# Mutations in a minibinder against signal recognition particle 9 kDa protein

The target is the signal recognition particle 9 kDa protein from Pancrustacea.

Target sequence: MTYIKSWEEFEKKGERLYLQNPIKARYRMKYVHKDGLLYLKLTDDIQCLQYKTEIVQDLKKIERFITNLMKHMASKEAS

Starting binder sequence: NIILKILIDFLKDFLKLMKEMIKDEDSPLPADSLDYAKRIGKDKNGRPVEVIYMTEYQIINGKKRVARPIRLELPN

Co-folded model of the target and the binder:
Amino acid sequence: MTYIKSWEEFEKKGERLYLQNPIKARYRMKYVHKDGLLYLKLTDDIQCLQYKTEIVQDLKKIERFITNLMKHMASKEAS
Amino acid sequence: NIILKILIDFLKDFLKLMKEMIKDEDSPLPADSLDYAKRIGKDKNGRPVEVIYMTEYQIINGKKRVARPIRLELPN
């Protein structure tokens, strides 16, 4: 699988993927100690969007992105 | 919104642990990954309802273990 290098691209495509199919979309955030890397995956089993970073400061923008997705998840399908 | 608060608090707790994991190379972490999804499920009466699943996993010796499962039904 190919990792998206740009956070902005991952964020745009990820939000679009979720909004197109919220009931199939799933998200994973994983940290692997031996790699020193944080991995993000968002998929609807058709597309698989992946991002990885070694930068701790990226946690702030990642938290913002996940919070926005949670906002969509907590509301009914059409807001 | 109580559902959103629950989700955000869970995320903040997980991120706090993750930040401590990044700082401490020798720390045996209680959680290695957080997965979440929204699905169509059923309530206690068998009626369809949207459900948010959030699961925190720990990876110990190559095996994934569920640490904190959460299931939240969205009100109609």

All structures and binding outcomes here are computational predictions, and none comes from an experiment.

## Step 1: Leu15Tyr/Lys38Arg

The predicted binding call for Leu15Tyr/Lys38Arg is a loss relative to the starting design, our first baseline. Binder Leu15, in helix 1, rests against target Glu63. Binder Lys38, in strand 1, lies against target Ile23 and Met73 and hydrogen bonds to the target backbone at Met73 and Ser75. Both replacements are bulkier and may crowd these sites, but the variant has no reliable bound structure, and the two effects cannot be separated.

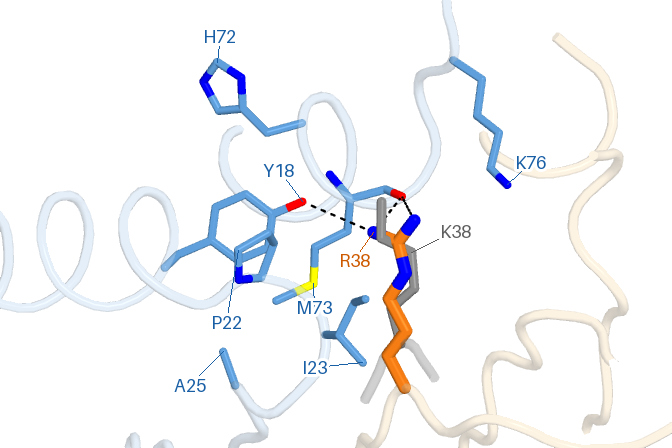
Lys38Arg, with the old side chain in gray, the new one in orange, and target residues including Ile23 and Met73 in blue. In every panel, a dashed line is a polar contact in that particular model; the text follows the consensus of the predictions, so the two can differ.

## Step 2: Leu34Pro

As a variant of the baseline, Leu34Pro is predicted to be a far weaker binder. Binder Leu34, in strand 1, pairs its backbone with that of target Met29. Proline has no amide hydrogen to donate and fits poorly in a regular strand, so it probably disrupts this pairing. The variant cannot be placed on the target with confidence.

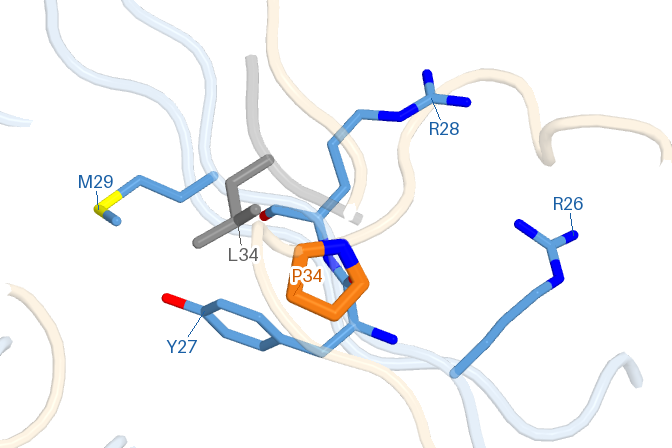
Leu34Pro, overlaid on the baseline pose, beside target Arg26, Tyr27, Arg28 and Met29.

## Step 3: Leu15Asn

Variant Leu15Asn behaves in the model as a severely compromised binder. The leucine in helix 1 touches target Glu63, whereas the asparagine variant finds no dependable binding position. A short polar amide is probably a poor substitute for leucine's nonpolar surface. Together with step 1, this suggests a preference for a medium aliphatic side chain, although tyrosine is not tested alone.

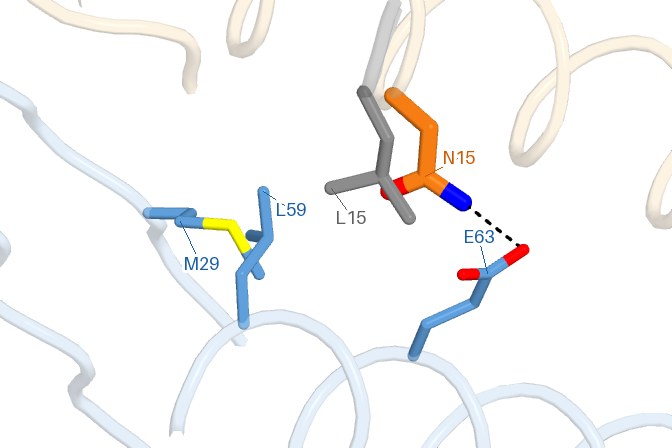
Leu15Asn near target Met29, Leu59 and Glu63.

## Step 4: Asn76Gln

The computed binding call for Asn76Gln is essentially no change. The binder's C-terminal asparagine hydrogen bonds to target Lys76, and glutamine reaches the same residue through its backbone. Contacts elsewhere are both gained and lost. The chain end seems tolerant of a longer amide, and the baseline keeps Asn76.

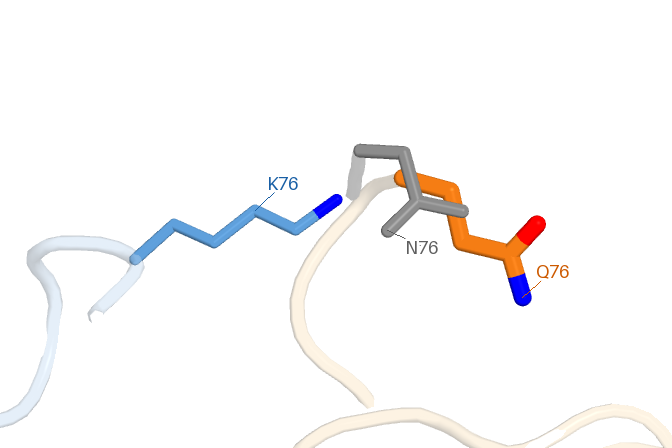
Binder mutation Asn76Gln beside target Lys76.

## Step 5: Met18Gln

Compared with the baseline, Met18Gln is expected to be a much weaker binder. Binder Met18 projects from helix 1 onto target Tyr31 and Leu38. Glutamine has a similar length, but burying its polar tip against these hydrophobic residues would be costly. This remains an inference, since no convincing complex emerges for the variant.

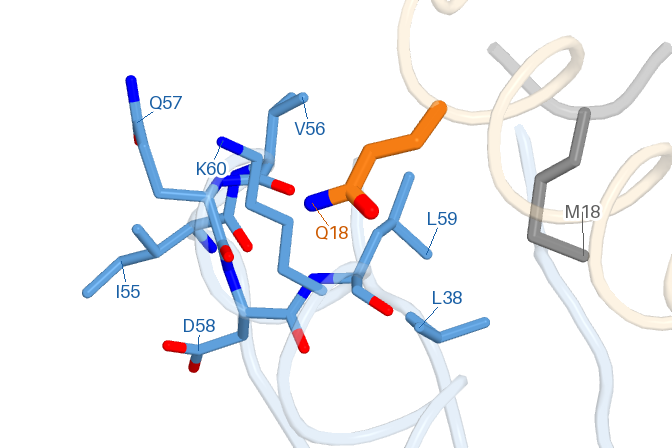
Met18Gln, overlaid on the baseline pose, near target Leu38, Ile55, Val56 and Leu59.

## Step 6: Ser27Leu/Leu34Gln

Variant Ser27Leu/Leu34Gln is predicted to behave as a badly compromised binder. Binder Ser27, in a loop, only grazes target His33, while binder Leu34 pairs with target Met29. The variant's contacts are too uncertain to describe. Glutamine, unlike proline, can still make ordinary backbone hydrogen bonds, so position 34 may also need a hydrophobic side chain. The loop mutation could contribute to the loss as well.

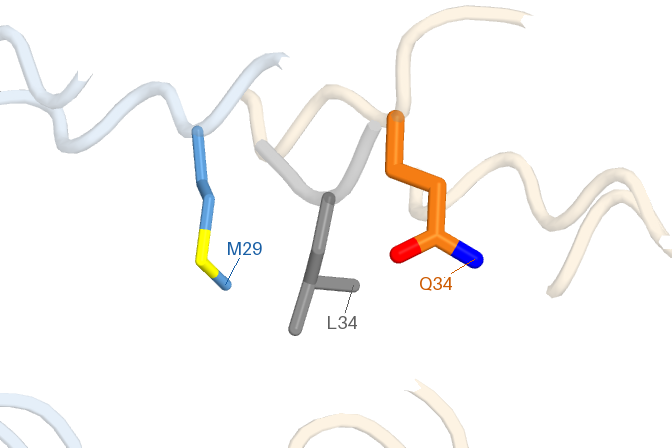
Leu34Gln next to target Met29.

## Step 7: Pro30Asp

The predicted binding call for Pro30Asp is a large gain. Binder Pro30, at the start of strand 1, makes no lasting contact with the target, whereas Asp30 forms a backbone hydrogen bond with the backbone of target His33. Elsewhere, binder Leu74 gains contact with target Lys76, and binder Met21 loses contact with target Tyr31.

Removing proline restores an amide hydrogen and probably lets the strand pairing extend, so the benefit may owe little to aspartate's charge. This variant becomes the baseline.

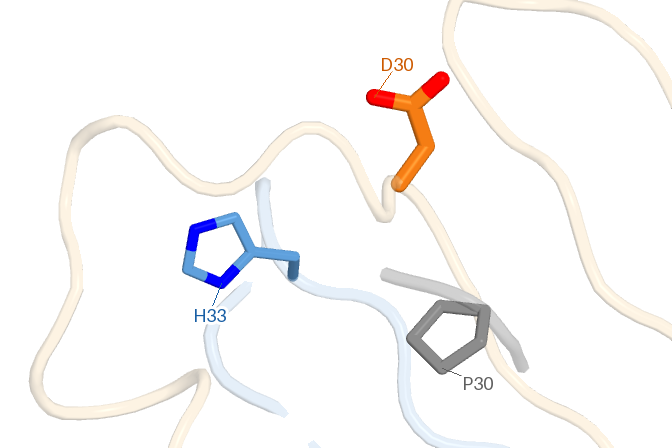
Pro30Asp beside target His33, with the earlier binder overlaid on the variant's pose.

## Step 8: Phe14Tyr

As a variant of the baseline, Phe14Tyr is modelled as a roughly equally effective binder. Binder Phe14, in helix 1, contacts target Met29 and Leu38. Tyrosine stays against Met29 and hydrogen bonds to its backbone, but no longer packs against Leu38. The new bond may only repay the lost packing and the cost of taking a hydroxyl out of water. Phe14 stays.

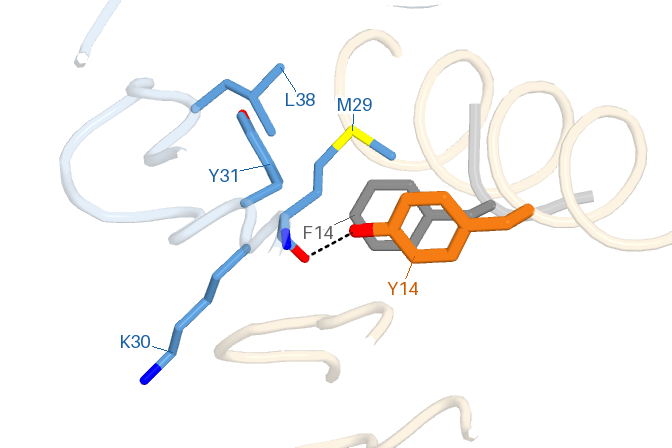
Phe14Tyr with target Met29, Lys30, Tyr31 and Leu38.

## Step 9: Lys38Tyr

Variant Lys38Tyr behaves in the prediction as a greatly compromised binder. The binder's lysine packs against target Ile23 and Met73 and bonds to the target backbone, while tyrosine holds no consistent contact. Binder Ile40 also loses its hold on target Ile23. The site appears to suit a slender, flexible chain with a hydrogen bond donor at its tip, which a rigid ring cannot imitate.

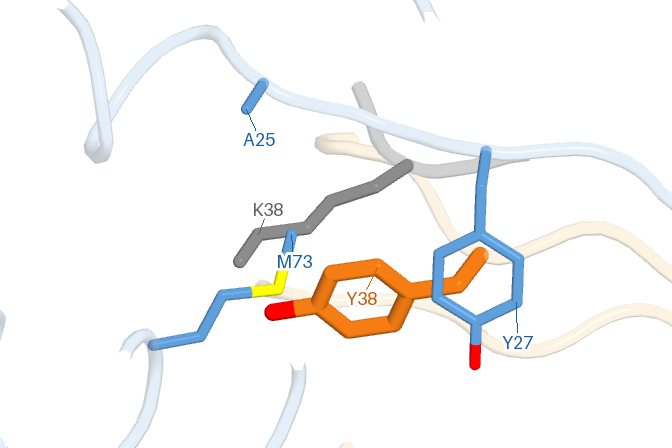
Lys38Tyr near target Ala25, Tyr27 and Met73, with the earlier binder overlaid on the variant's pose.

## Step 10: Leu4Phe/Lys38Trp

The computed binding call for Leu4Phe/Lys38Trp is a large loss. In helix 1, binder Phe4 keeps leucine's contacts with target Met70 and Lys71 and adds Ala74. Binder Trp38 leaves target Ile23, settles against target Tyr27, Met29, Met70 and Met73, and pairs with the backbone of Tyr27.

In the baseline that pairing belongs to binder Tyr36, so the strand appears to have slipped out of register. Consistent with this, binder Asp30 and Asp32 lose their backbone bonds to target His33 and Tyr31. New packing seems unable to make up for lost pairing, though neither mutation is isolated here.

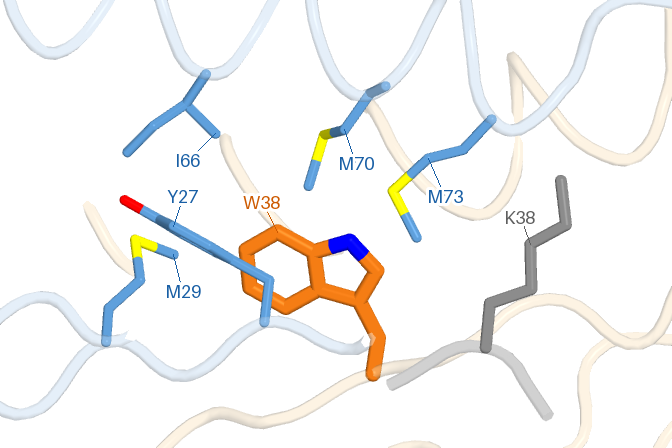
Lys38Trp near target Tyr27, Met29, Met70 and Met73, with the earlier binder overlaid on the variant's pose.

## Step 11: Met18Ile/Ala37Phe

Relative to the baseline, Met18Ile/Ala37Phe is predicted to be a stronger binder. Binder Ile18 keeps methionine's contact with target Tyr31 and trades target Leu38 and Leu59 for Ile55. Unlike the glutamine of step 5, it keeps this helix position nonpolar. In strand 1, binder Phe37 contacts target Arg26 as alanine does, but offers a broad ring that may suit the arginine better. Either mutation could supply the gain, and both are carried forward.

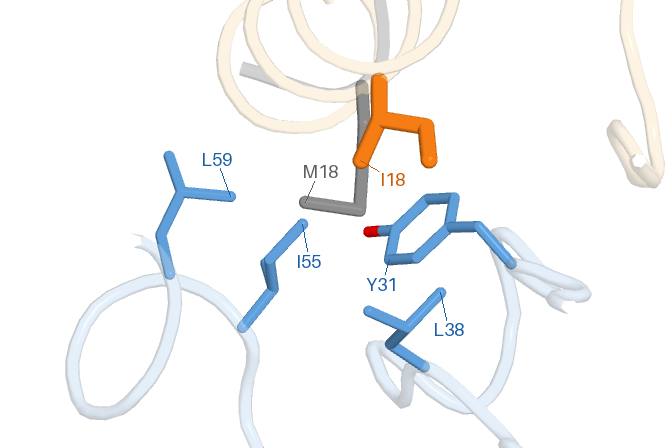
Met18Ile among target Tyr31, Leu38, Ile55 and Leu59.

## Step 12: Tyr36Arg/Glu50Leu

Variant Tyr36Arg/Glu50Leu is modelled as a severely compromised binder. Binder Tyr36, in strand 1, pairs with target Tyr27 and sits among target Tyr27, Ile66 and Met73. Binder Glu50, in strand 2, merely brushes target Ser75, Lys76 and Glu77. Placing a charged arginine in a hydrophobic site is the likelier problem, but with two mutations and no trustworthy bound structure, the cause stays uncertain.

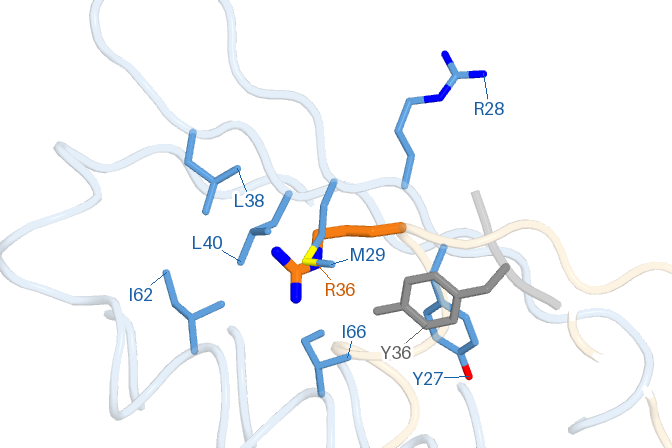
Tyr36Arg, overlaid on the baseline pose, near target Tyr27, Met29, Leu38 and Ile66.

## Step 13: Tyr36Leu

The predicted binding call for Tyr36Leu is a gain. Binder Leu36 preserves the backbone pairing with target Tyr27 and the packing against target Tyr27 and Met73, while exchanging Ile66 for Met70. Among other shifts, binder Leu15 reaches target Met29, and binder Ile18 and Ile22 lose target Ile55. A compact, wholly nonpolar side chain may let the helix and strand settle more comfortably. Leu36 joins the baseline.

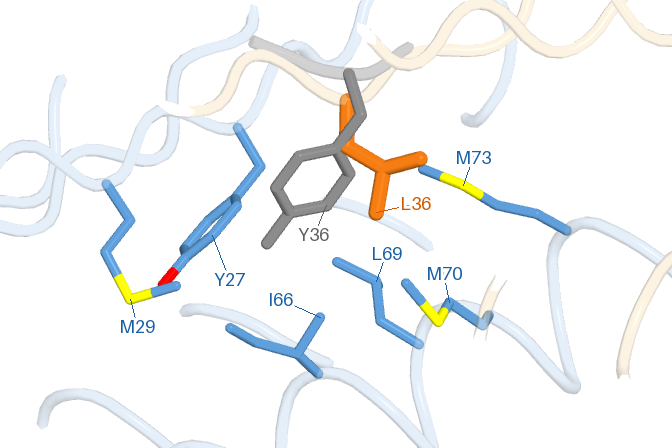
Tyr36Leu among target Tyr27, Ile66, Met70 and Met73.

## Step 14: Asp32Val/Ser33Ile

As a variant of the baseline, Asp32Val/Ser33Ile is expected to be a stronger binder. In strand 1, binder Val32 retains aspartate's backbone pairing with target Tyr31. Binder Ile33 keeps serine's contact with target Lys30 and adds target Arg28, while binder Leu34 now packs against target Met29.

Valine and isoleucine are beta-branched and favor strands, so they may steady the pairing as well as add nonpolar surface. Their separate contributions are unknown, and both enter the baseline.

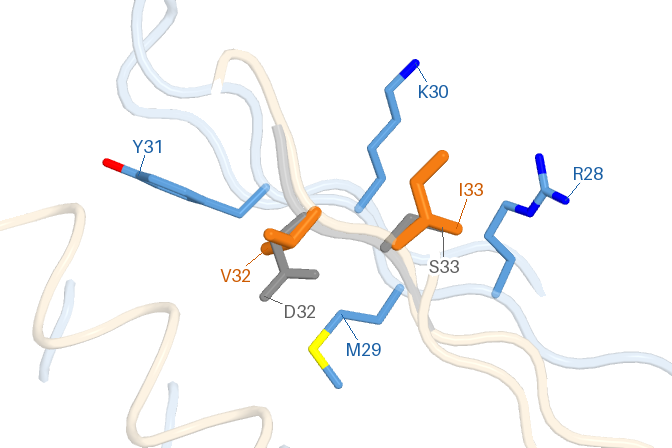
Asp32Val/Ser33Ile alongside target Arg28, Met29, Lys30 and Tyr31.

## Step 15: Ser27His

Variant Ser27His behaves in the model as a binder about equivalent to the baseline. In the binder's loop, histidine leans on target His33, which serine scarcely reaches. A backbone hydrogen bond to that target residue is gained by binder Glu25 and lost by binder Met21. The loop seems to rearrange without net benefit, so Ser27 stays.

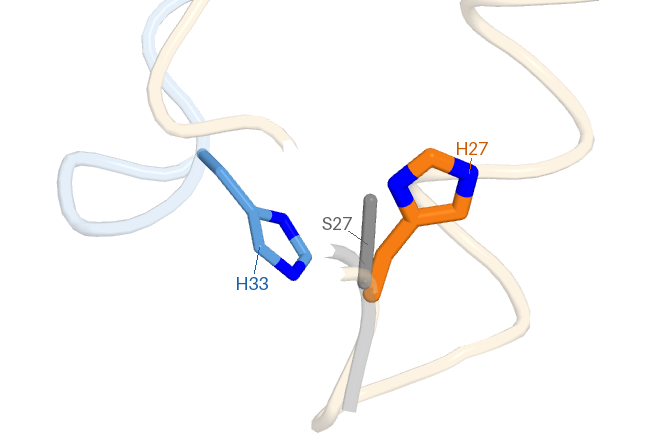
Ser27His next to target His33.

## Step 16: Val66Pro

The computed binding call for Val66Pro is a loss. Binder position 66 lies in strand 3, and neither residue there makes a persistent contact with the target. Binder Lys64 is no longer close to the like charge of target Arg28, which should help if anything, so the contacts do not explain the result. Proline may disturb the binder's own sheet. Val66 is retained.

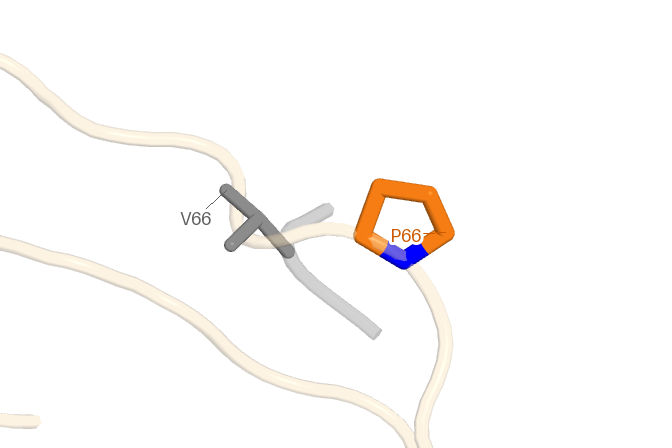
Val66Pro in the binder, with no target residue close enough to draw.

## The resulting design

The best design overall is the baseline from step 14, which carries Met18Ile/Pro30Asp/Asp32Val/Ser33Ile/Tyr36Leu/Ala37Phe. It is predicted to bind far better than the starting design, and its interface is modelled with confidence.

Final binder sequence: NIILKILIDFLKDFLKLIKEMIKDEDSPLDAVILDLFKRIGKDKNGRPVEVIYMTEYQIINGKKRVARPIRLELPN

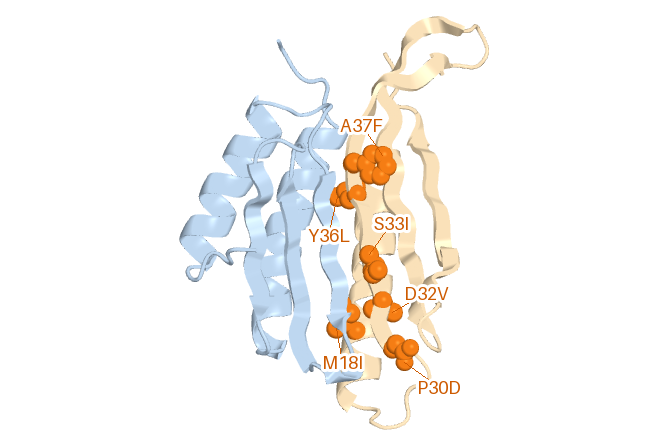
The whole final complex, with the target in pale blue, the binder in pale orange, and side chains that differ from the start as orange spheres.

## What this target wants from a binder

The predictions favor an unbroken binder strand paired with the target's strand. Binder positions 30, 32, 34 and 36 make backbone hydrogen bonds with target His33, Tyr31, Met29 and Tyr27, respectively. Aspartate is strongly preferred to proline at 30, and valine and isoleucine are favored as a pair at 32 and 33. Leucine suits 34, against target Met29, and 36, against target Tyr27, Met70 and Met73.

Along the same strand, binder Asp35 forms a salt bridge with target Arg28, and binder Phe37, tested only together with Ile18, covers target Arg26. Position 38 favors lysine, which in the final design packs against target Ile23 and Met73 and hydrogen bonds to target Tyr18 and the Met73 backbone. Binder Arg39, never varied, bonds to the target backbone from Ile23 to Ala25.

The predictions also favor a nonpolar face on helix 1. Binder Leu4, Leu7 and Leu11 meet target Met70, binder Phe14 and Leu15 meet target Met29, and binder Ile18, Met21 and Ile22 meet target Tyr31.

The modelled outcomes argue against proline at binder strand positions 30, 34 and 66, polar amides at 15 and 18, and aromatic rings at 38. Glutamine at 34 and arginine at 36 also look unfavorable, though each appears only in a double mutant. The substitutions tried alone at 14, 27 and 76 leave predicted binding about the same, even where they add a contact.